# Reading an antibody interface on a heavy-metal-associated domain

The target is a heavy-metal-associated domain-containing protein from Prolixibacteraceae, and the sequence used here may be just one domain of it.

Target sequence: MERVVLKTDLSCPHCIKKVEPILKSEKGVIDYSIDLNHPEKRITISSEEININNLIANIERVGYKAERV

The binder is an antibody Fv, with this starting VH and VL: VH: QVQLVQSGAEVKKPGASVKVSCKASGYTFTSYNINWVRQATGQGLEWMGWINPDSGRTGYAQKFQGRVTMTRNTSISTAYMELSSLRSEDTAVYYCARGPMPHSADALGYWGQGTTVTVSS VL: QSVLTQPPSVSAAPGQKVTISCSGSSSNLEYYDVSWYQQLPGTAPKLLIYDDDDRPSGIPDRFSGSKSGTSATLGITGLQTGDEADYYCGTFFLSGTATWVFGGGTKLTVL

Co-folded model of the target and the binder:
Amino acid sequence: MERVVLKTDLSCPHCIKKVEPILKSEKGVIDYSIDLNHPEKRITISSEEININNLIANIERVGYKAERV
Amino acid sequence: QVQLVQSGAEVKKPGASVKVSCKASGYTFTSYNINWVRQATGQGLEWMGWINPDSGRTGYAQKFQGRVTMTRNTSISTAYMELSSLRSEDTAVYYCARGPMPHSADALGYWGQGTTVTVSS
Amino acid sequence: QSVLTQPPSVSAAPGQKVTISCSGSSSNLEYYDVSWYQQLPGTAPKLLIYDDDDRPSGIPDRFSGSKSGTSATLGITGLQTGDEADYYCGTFFLSGTATWVFGGGTKLTVL
């Protein structure tokens, strides 16, 4: 079990709507939480054998930035 | 005023490569993805791929994987699409388009004028 | 077949109303907003509608959009001969990788 934290530029609930299908469909993601109240707009992910680069690329394709903390 | 200006028309033989440029102005080039879309005569729009100009990260439609390369030069705000091993079926108008917009709109809001590429023997 | 399905053609007389449908799935329209594009003959596509139902500045309010579930609709009222064009819906498509997809296009004829 591995914990991954992404900092993002997510700003609103509509942004979450675009990103959540990506998180739900990514192989290796067990659970996640999104904290828009954190200054870095964090996504915290519990994972096994995650392809973090594919996840970040998909988030970028729908218009947001993500970077591993 | 946002503007995307593409390079001129190209005539190529089968098996050659073509590289189309797309120069952006009127906005911060590294803030928005550039998409490449083509359209054969009498056909619909076909998405080819995208590039994030900030990171250089790309994604390609499966149909073009292995034949397409998308790059950019941030110092001159220019994106490039190179298609190799050309066939007659690659004859089309090639567009660059800016989008999607972060934080507000899921849209290809600004388009280049198109670059005609003709592949003939 | 396109991932987003549009009728190949529609027609109506000047002054009338038409609708153009775009049928998708849970991999696209259920989660992602639709945009609509007008392509006049010999020109680049132009954005008509974004975020399902919003119009960019300069697009008259006789163009409208809606989406319900996996289906989207472009409405055009007060048809003019200058509206003869091809119309495309577009959205994100998620199948392991997030990509962009267009519908097959709809040719509008104003008779």

All the structures and effects described here are computed rather than measured, so real binding may differ. Binder residues carry H: or L: for the heavy or light chain, and target residues have no prefix. Numbering runs sequentially along each chain and follows no antibody scheme.

The site is mostly helical. One stretch presents His14, Lys17, Lys18, Pro21 and Ile22. Another presents Asn54, Ala57, Asn58, Glu60, Arg61 and Val62, then runs into a loop at Gly63, Tyr64 and Lys65. Each trial makes a mutation in the parent, meaning the best design so far, and is judged against it.

## The heavy-chain loops and CDR-L1

The first trial is H:M101G in CDR-H3, where the methionine has no consistent contact with the target. Applied to this binder, the mutation is predicted to be highly beneficial for binding, and it is carried forward.

The glycine itself only grazes Gly63, but CDR-H2 gains contacts: H:Asp54 rests against Lys65, H:Ser55 hydrogen-bonds to Glu60, and the H:Thr58 backbone bonds to Arg61. Meanwhile L:Tyr32 comes off Val62 and L:Phe92 comes off Arg61. Removing a bulky side chain and freeing the backbone probably lets the Fv settle differently on the site.

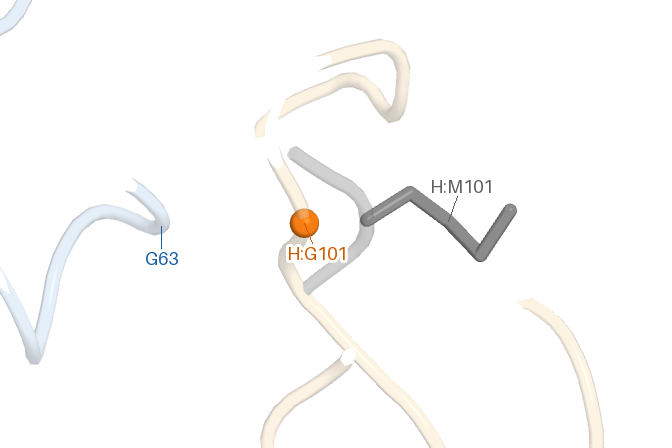
H:M101G beside Gly63, with the old side chain in gray, the new residue in orange and the target's residues in blue. In every panel, a dashed line is a polar contact in that particular model; some don't hold up in repeat predictions, and the text doesn't count them.

Next is L:Y31L in CDR-L1, where the tyrosine lies against Pro21. What this does in the model, basically, is boost binding, so the leucine joins the parent. It lies against the same proline, and the contacts alone don't explain the gain. A smaller aliphatic side chain may simply fit that nonpolar ring more comfortably.

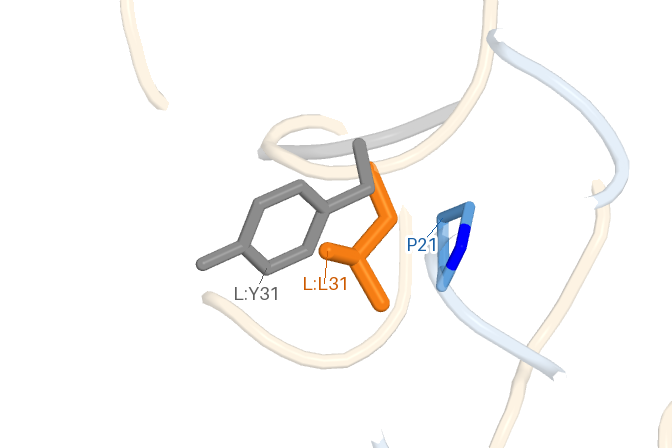
L:Y31L next to the target's Pro21.

H:N52P replaces a CDR-H2 asparagine that hydrogen-bonds to Glu60. When you put it into the binder, predicted affinity rises, and this variant becomes the parent. The proline packs against Glu60 in place of the hydrogen bond. Elsewhere, L:Ala98 picks up contact with Arg61, and L:Asp33 loses its bond to His14. Proline restricts the backbone, so it may hold CDR-H2 in a shape that suits this helix.

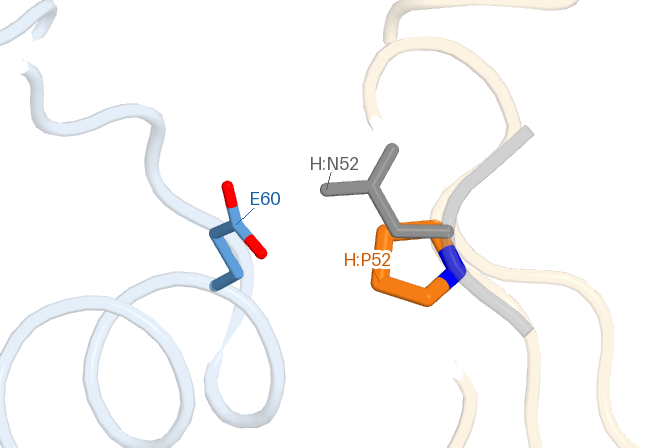
H:N52P with the target's Glu60.

Back in CDR-H3, H:G101P swaps out the glycine, which just brushes Gly63 and Tyr64. Computationally, this variant binds less well than the parent, so the glycine stays. The new proline makes only glancing contact with Lys18, while its neighbor H:Pro100 lifts off Val62 and Gly63, and H:Pro52 leaves Glu60. With both methionine and proline ranking below glycine, the loop seems to need either the room or the backbone freedom that glycine provides.

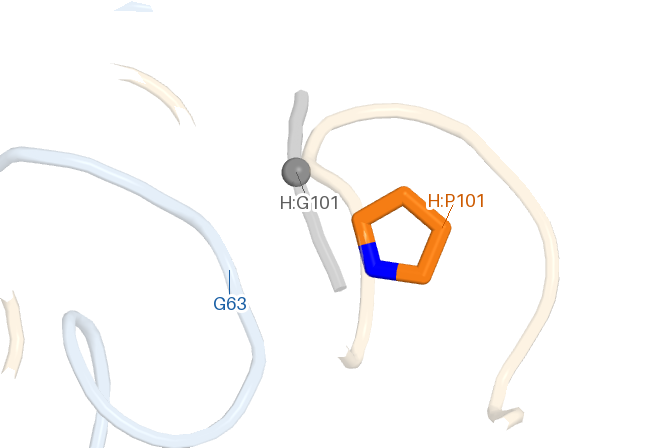
H:G101P near the target's Gly63.

H:P52K puts a lysine where the proline sits against Glu60. This is predicted to be strongly detrimental to binding, and the parent keeps its proline. You might expect a salt bridge, but the lysine finds no stable partner on the target. The light chain is affected too: L:Thr97 gains contact with Arg61, but the L:Gly96 backbone loses its bond to Asn54 and L:Ala98 stops packing against Asn58. A long, flexible side chain presumably cannot stand in for a compact one that shapes the loop, even with a complementary charge.

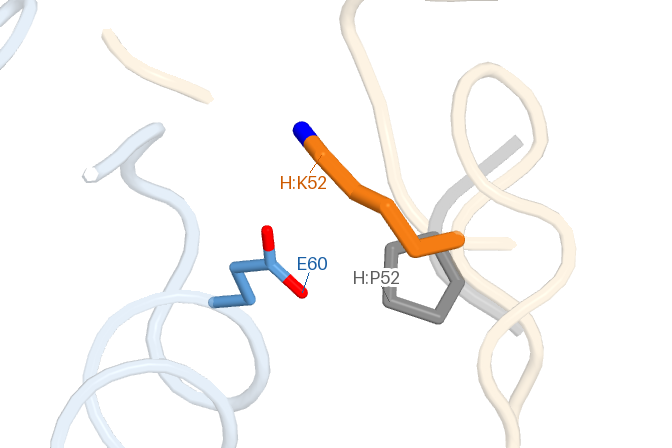
H:P52K with the target's Glu60.

H:T58V changes a CDR-H2 threonine whose backbone hydrogen-bonds to Arg61. Basically, it leaves modelled binding as it was, and it is not carried forward. Valine makes the same backbone bond, which suggests that the threonine hydroxyl contributes little.

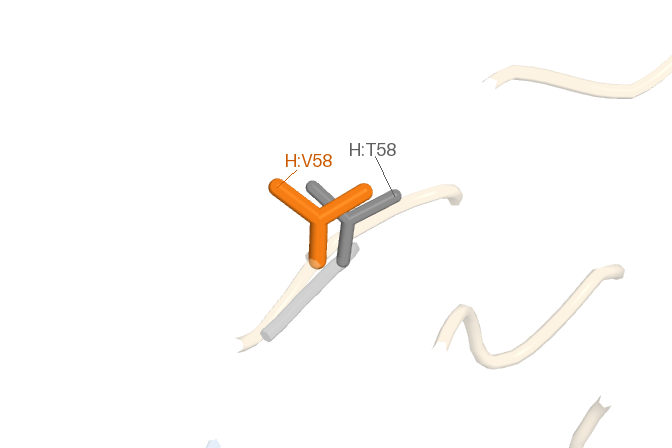
H:T58V, with no target residue close enough to be drawn.

## CDR-L3, CDR-H3 and the two helical stretches

L:L94Q is in CDR-L3, where the leucine packs against Pro21 and Ile22. Put it into the binder and predicted affinity falls sharply, so the leucine stays. The glutamine lies against Ser25 instead. L:Tyr32 also loses both its packing and its hydrogen bond at Lys18, and L:Ala98 comes away from Arg61. The likely reason is that a polar amide is a poor partner for the nonpolar Pro21 and Ile22 surface, and leaving that surface unsettles nearby light-chain contacts.

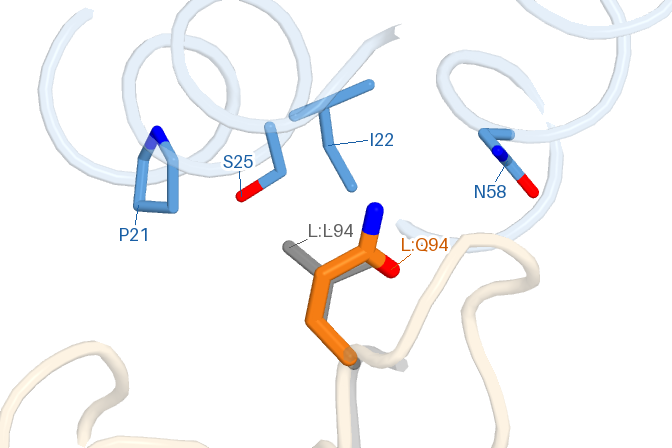
L:L94Q among the target's Pro21, Ile22, Ser25 and Asn58.

H:G101R returns to the CDR-H3 glycine that skims Gly63 and Tyr64. In the computation, this variant compares unfavorably with the parent and is set aside. The arginine makes no lasting target contact, H:Pro100 loses Gly63, and H:Asp54 no longer packs against Lys65. As with methionine, a long side chain here appears to hinder other contacts while adding none of its own.

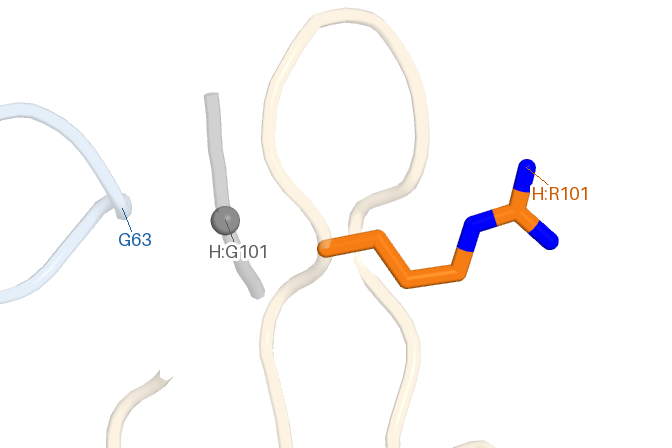
H:G101R near the target's Gly63.

L:A98V alters a CDR-L3 alanine that packs against Asn58 and Arg61 and bonds to Asn58 through its backbone. Applied to this binder, it is predicted to be beneficial, and it goes into the parent. Valine keeps those contacts and also reaches Ile22 and Val62, although L:Leu94 gives up its own contact with Ile22. The extra methyl groups probably fill a nonpolar space between the two helical stretches, letting one residue engage both.

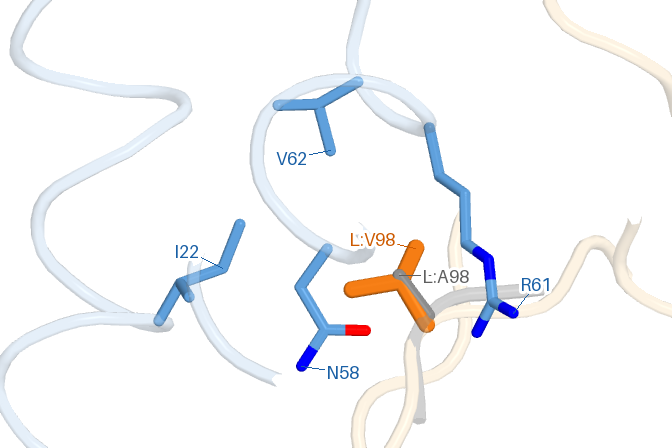
L:A98V with the target's Ile22, Asn58, Arg61 and Val62.

## Around Lys18, Arg61 and Lys65

L:Y32F removes the hydroxyl from a CDR-L1 tyrosine that hydrogen-bonds to the Lys18 backbone and lies against Lys18 and Pro21. What it does is leave predicted binding about where it was, and the parent keeps tyrosine. Phenylalanine retains only the Pro21 contact. That suggests the ring against the proline matters more than the hydrogen bond, whose benefit may be offset by the cost of taking a hydroxyl out of water.

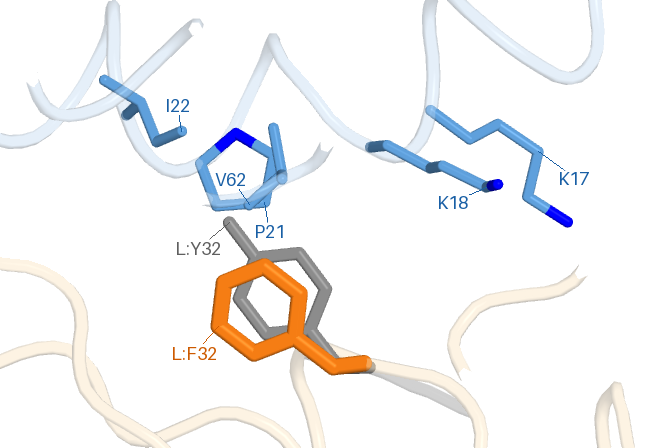
L:Y32F with the target's Lys17, Lys18, Pro21, Ile22 and Val62.

H:G59I adds a branched side chain to CDR-H2, at a glycine that only just reaches Arg61. With this mutation in the binder, computed affinity falls, so it is dropped. The isoleucine does pack against Arg61, but the neighboring H:Thr58 backbone loses its bond to that arginine. The lost bond may be only a symptom, with added bulk or altered backbone geometry as the underlying cost.

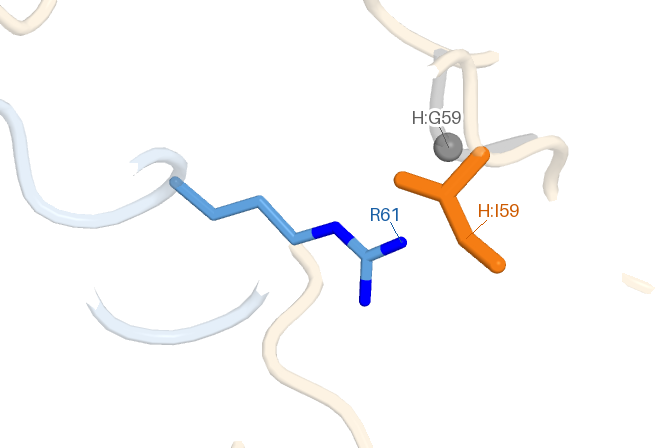
H:G59I beside the target's Arg61.

H:D106G removes a CDR-H3 aspartate that packs against Lys18 and forms a salt bridge with it. Computationally, the variant binds comparably to the parent, which stays unchanged. The glycine hardly reaches Lys18, while L:Leu94 regains contact with Ile22. Salt bridges often yield little net energy because both partners interact well with water when apart, and that may be the case here.

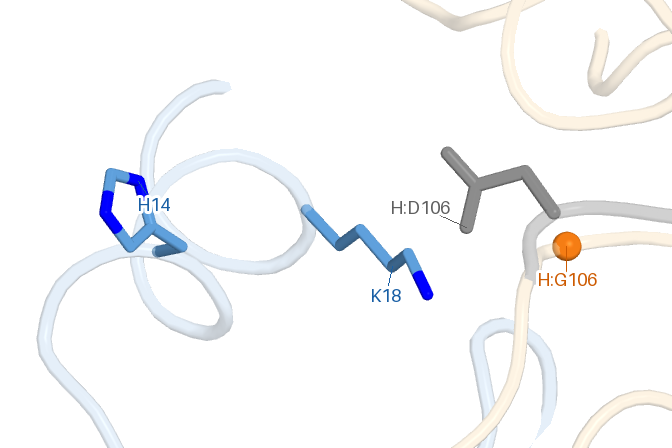
H:D106G with the target's His14 and Lys18.

H:T58A shortens the threonine whose main chain bonds to Arg61. It is predicted to be neutral for binding, and the threonine is retained. Alanine lacks the hydrogen bond and has only marginal contact with Arg61. Since threonine, valine and alanine rank alike, neither this side chain nor that bond seems essential.

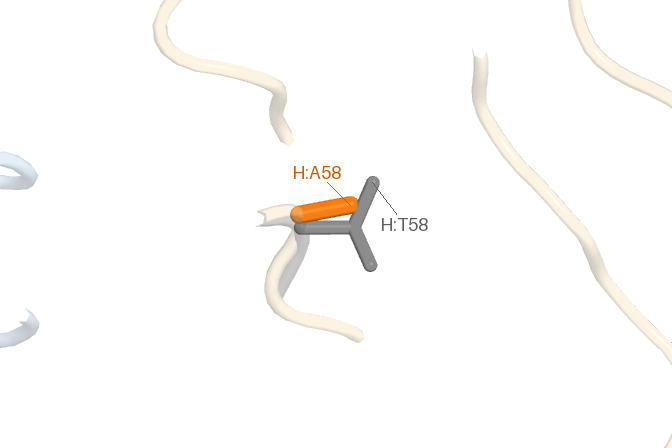
H:T58A, with no target residue near enough to be shown.

H:D54Y replaces a CDR-H2 aspartate that lies against Lys65 and pairs with its charge. The expected effect is basically no change in binding, so the aspartate stays. Tyrosine still packs against Lys65 but cannot form the salt bridge. Either the charge pair is worth little, or a ring along the lysine's hydrocarbon stem makes up for it.

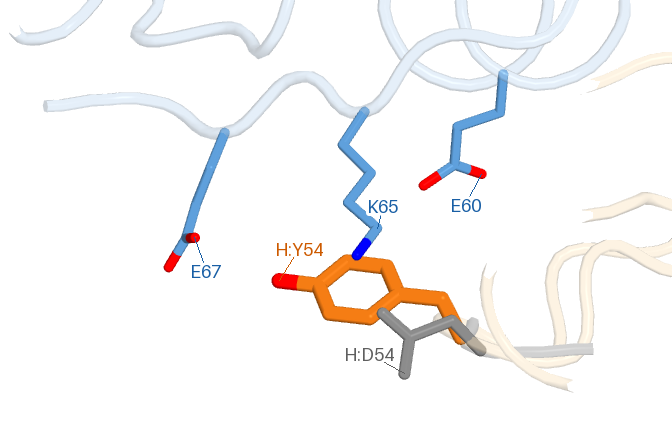
H:D54Y with the target's Glu60, Lys65 and Glu67.

L:Y32H revisits the tyrosine that rests on Lys18 and Pro21 and bonds to the Lys18 backbone. When you put histidine there, predicted affinity falls, and the mutation is not kept.

Like phenylalanine, histidine holds on to Pro21 alone, so its direct contacts don't explain the difference. Elsewhere, L:Leu94 gains Ser25, H:Asp54 loses its packing against Lys65, and the H:Ser104 backbone loses a bond to Lys18. A reasonable inference is that this position prefers a larger, more hydrophobic ring than imidazole.

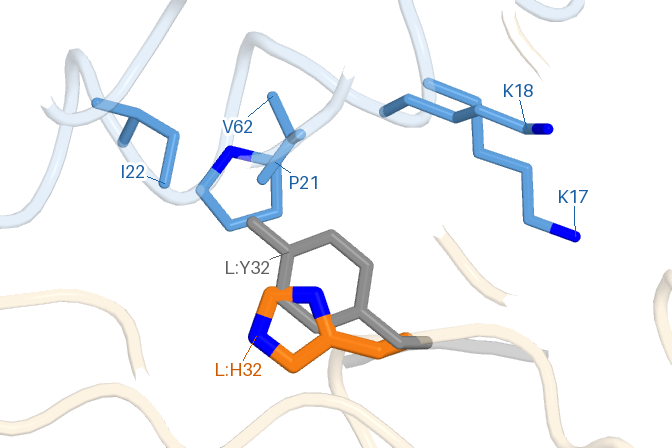
L:Y32H with the target's Lys17, Lys18, Pro21, Ile22 and Val62.

## Near Asn54, Ser11 and His14

L:T97Q changes a CDR-L3 threonine in faint contact with Asn54, Asn58 and Arg61. In the model, this variant binds about as well as the parent and is not adopted. The glutamine does form a hydrogen bond to Arg61, but ordering and desolvating a flexible side chain may cost about as much as the bond returns.

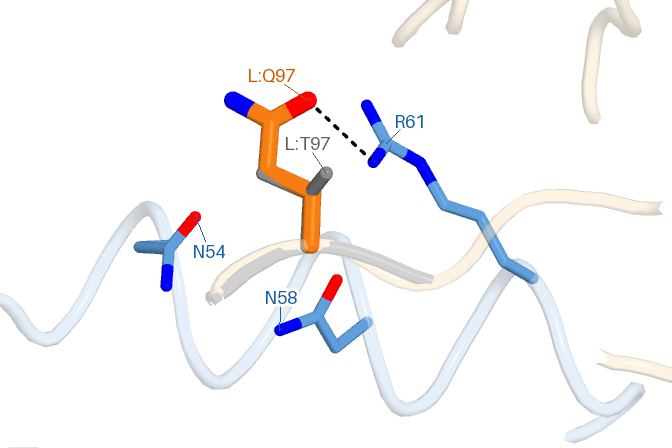
L:T97Q with the target's Asn54, Asn58 and Arg61.

H:H103I replaces a CDR-H3 histidine that grazes Ser11. Applied to this binder, it is predicted to be neutral, and the histidine remains. Isoleucine has no persistent target contact, and the backbone bond from H:Ser104 to Lys18 disappears. Apparently neither that bond nor the touch on Ser11 carries much weight.

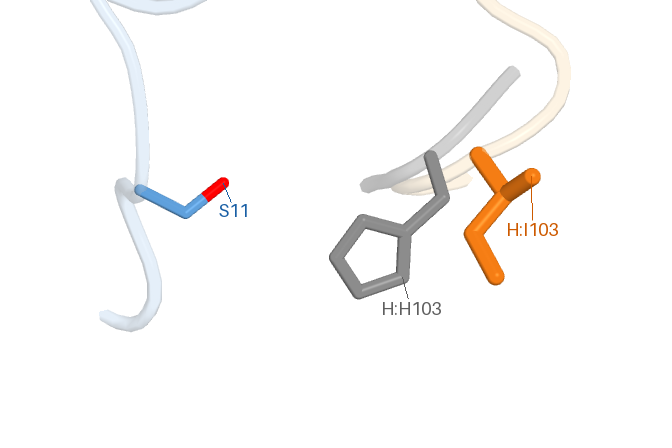
H:H103I near the target's Ser11.

L:D51L is in CDR-L2, where the aspartate lightly brushes His14. What it does, basically, is leave computed binding unchanged, so the parent stands. Leucine does not settle against the target, and the bond from H:Ser104 to Lys18 is again lost. This position probably lies too far toward the rim for the swap from charged to nonpolar to matter.

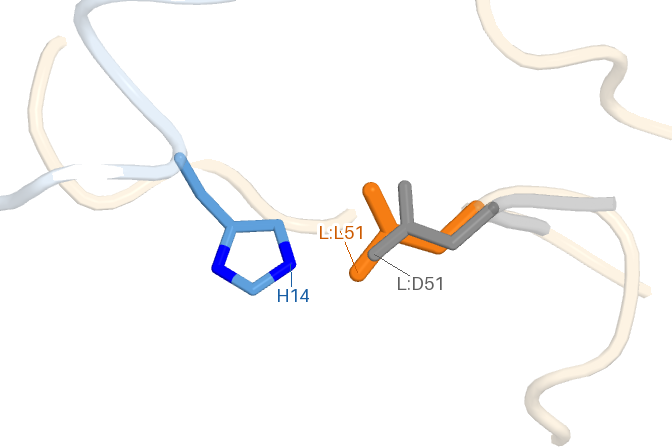
L:D51L near the target's His14.

## The interface as a whole

The best design of the series carries H:N52P/H:M101G/L:Y31L/L:A98V. It is predicted to bind far better than the starting design, and its interface is modelled with confidence.

Final sequence: VH: QVQLVQSGAEVKKPGASVKVSCKASGYTFTSYNINWVRQATGQGLEWMGWIPPDSGRTGYAQKFQGRVTMTRNTSISTAYMELSSLRSEDTAVYYCARGPGPHSADALGYWGQGTTVTVSS VL: QSVLTQPPSVSAAPGQKVTISCSGSSSNLELYDVSWYQQLPGTAPKLLIYDDDDRPSGIPDRFSGSKSGTSATLGITGLQTGDEADYYCGTFFLSGTVTWVFGGGTKLTVL

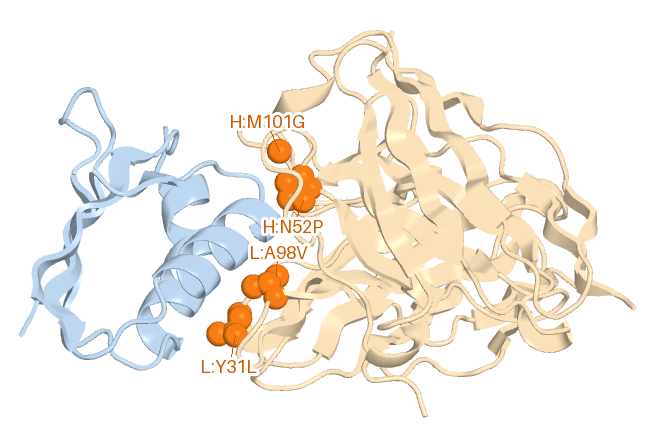
The whole final complex, with the target in pale blue, the binder in pale orange and the side chains that differ from the start as orange spheres.

The predictions favor nonpolar coverage of Pro21, Ile22 and Val62. That means leucines at L:31 and L:94 against Pro21, tyrosine or phenylalanine at L:32, and a valine at L:98 spanning the two helical stretches. L:Phe92 and H:Pro100 also cover Val62, though neither was varied.

On the heavy chain, they favor residues that seem to control loop shape and clearance: glycine at H:101 and H:59, and proline at H:52 against Glu60. Nearby, H:Trp50 packs against Arg61 and H:Arg57 forms a salt bridge with Glu60, but their importance is untested. The salt bridges from H:Asp54 and H:Asp106 can each be given up at little predicted cost, and H:58, H:103, L:51 and L:97 tolerate the substitutions tried.

The predictions argue against glutamine at L:94, histidine at L:32, lysine at H:52, isoleucine at H:59, and bulk or rigidity at H:101. Overall, they favor a close hydrophobic fit and well-seated loops over extra charges or hydrogen bonds.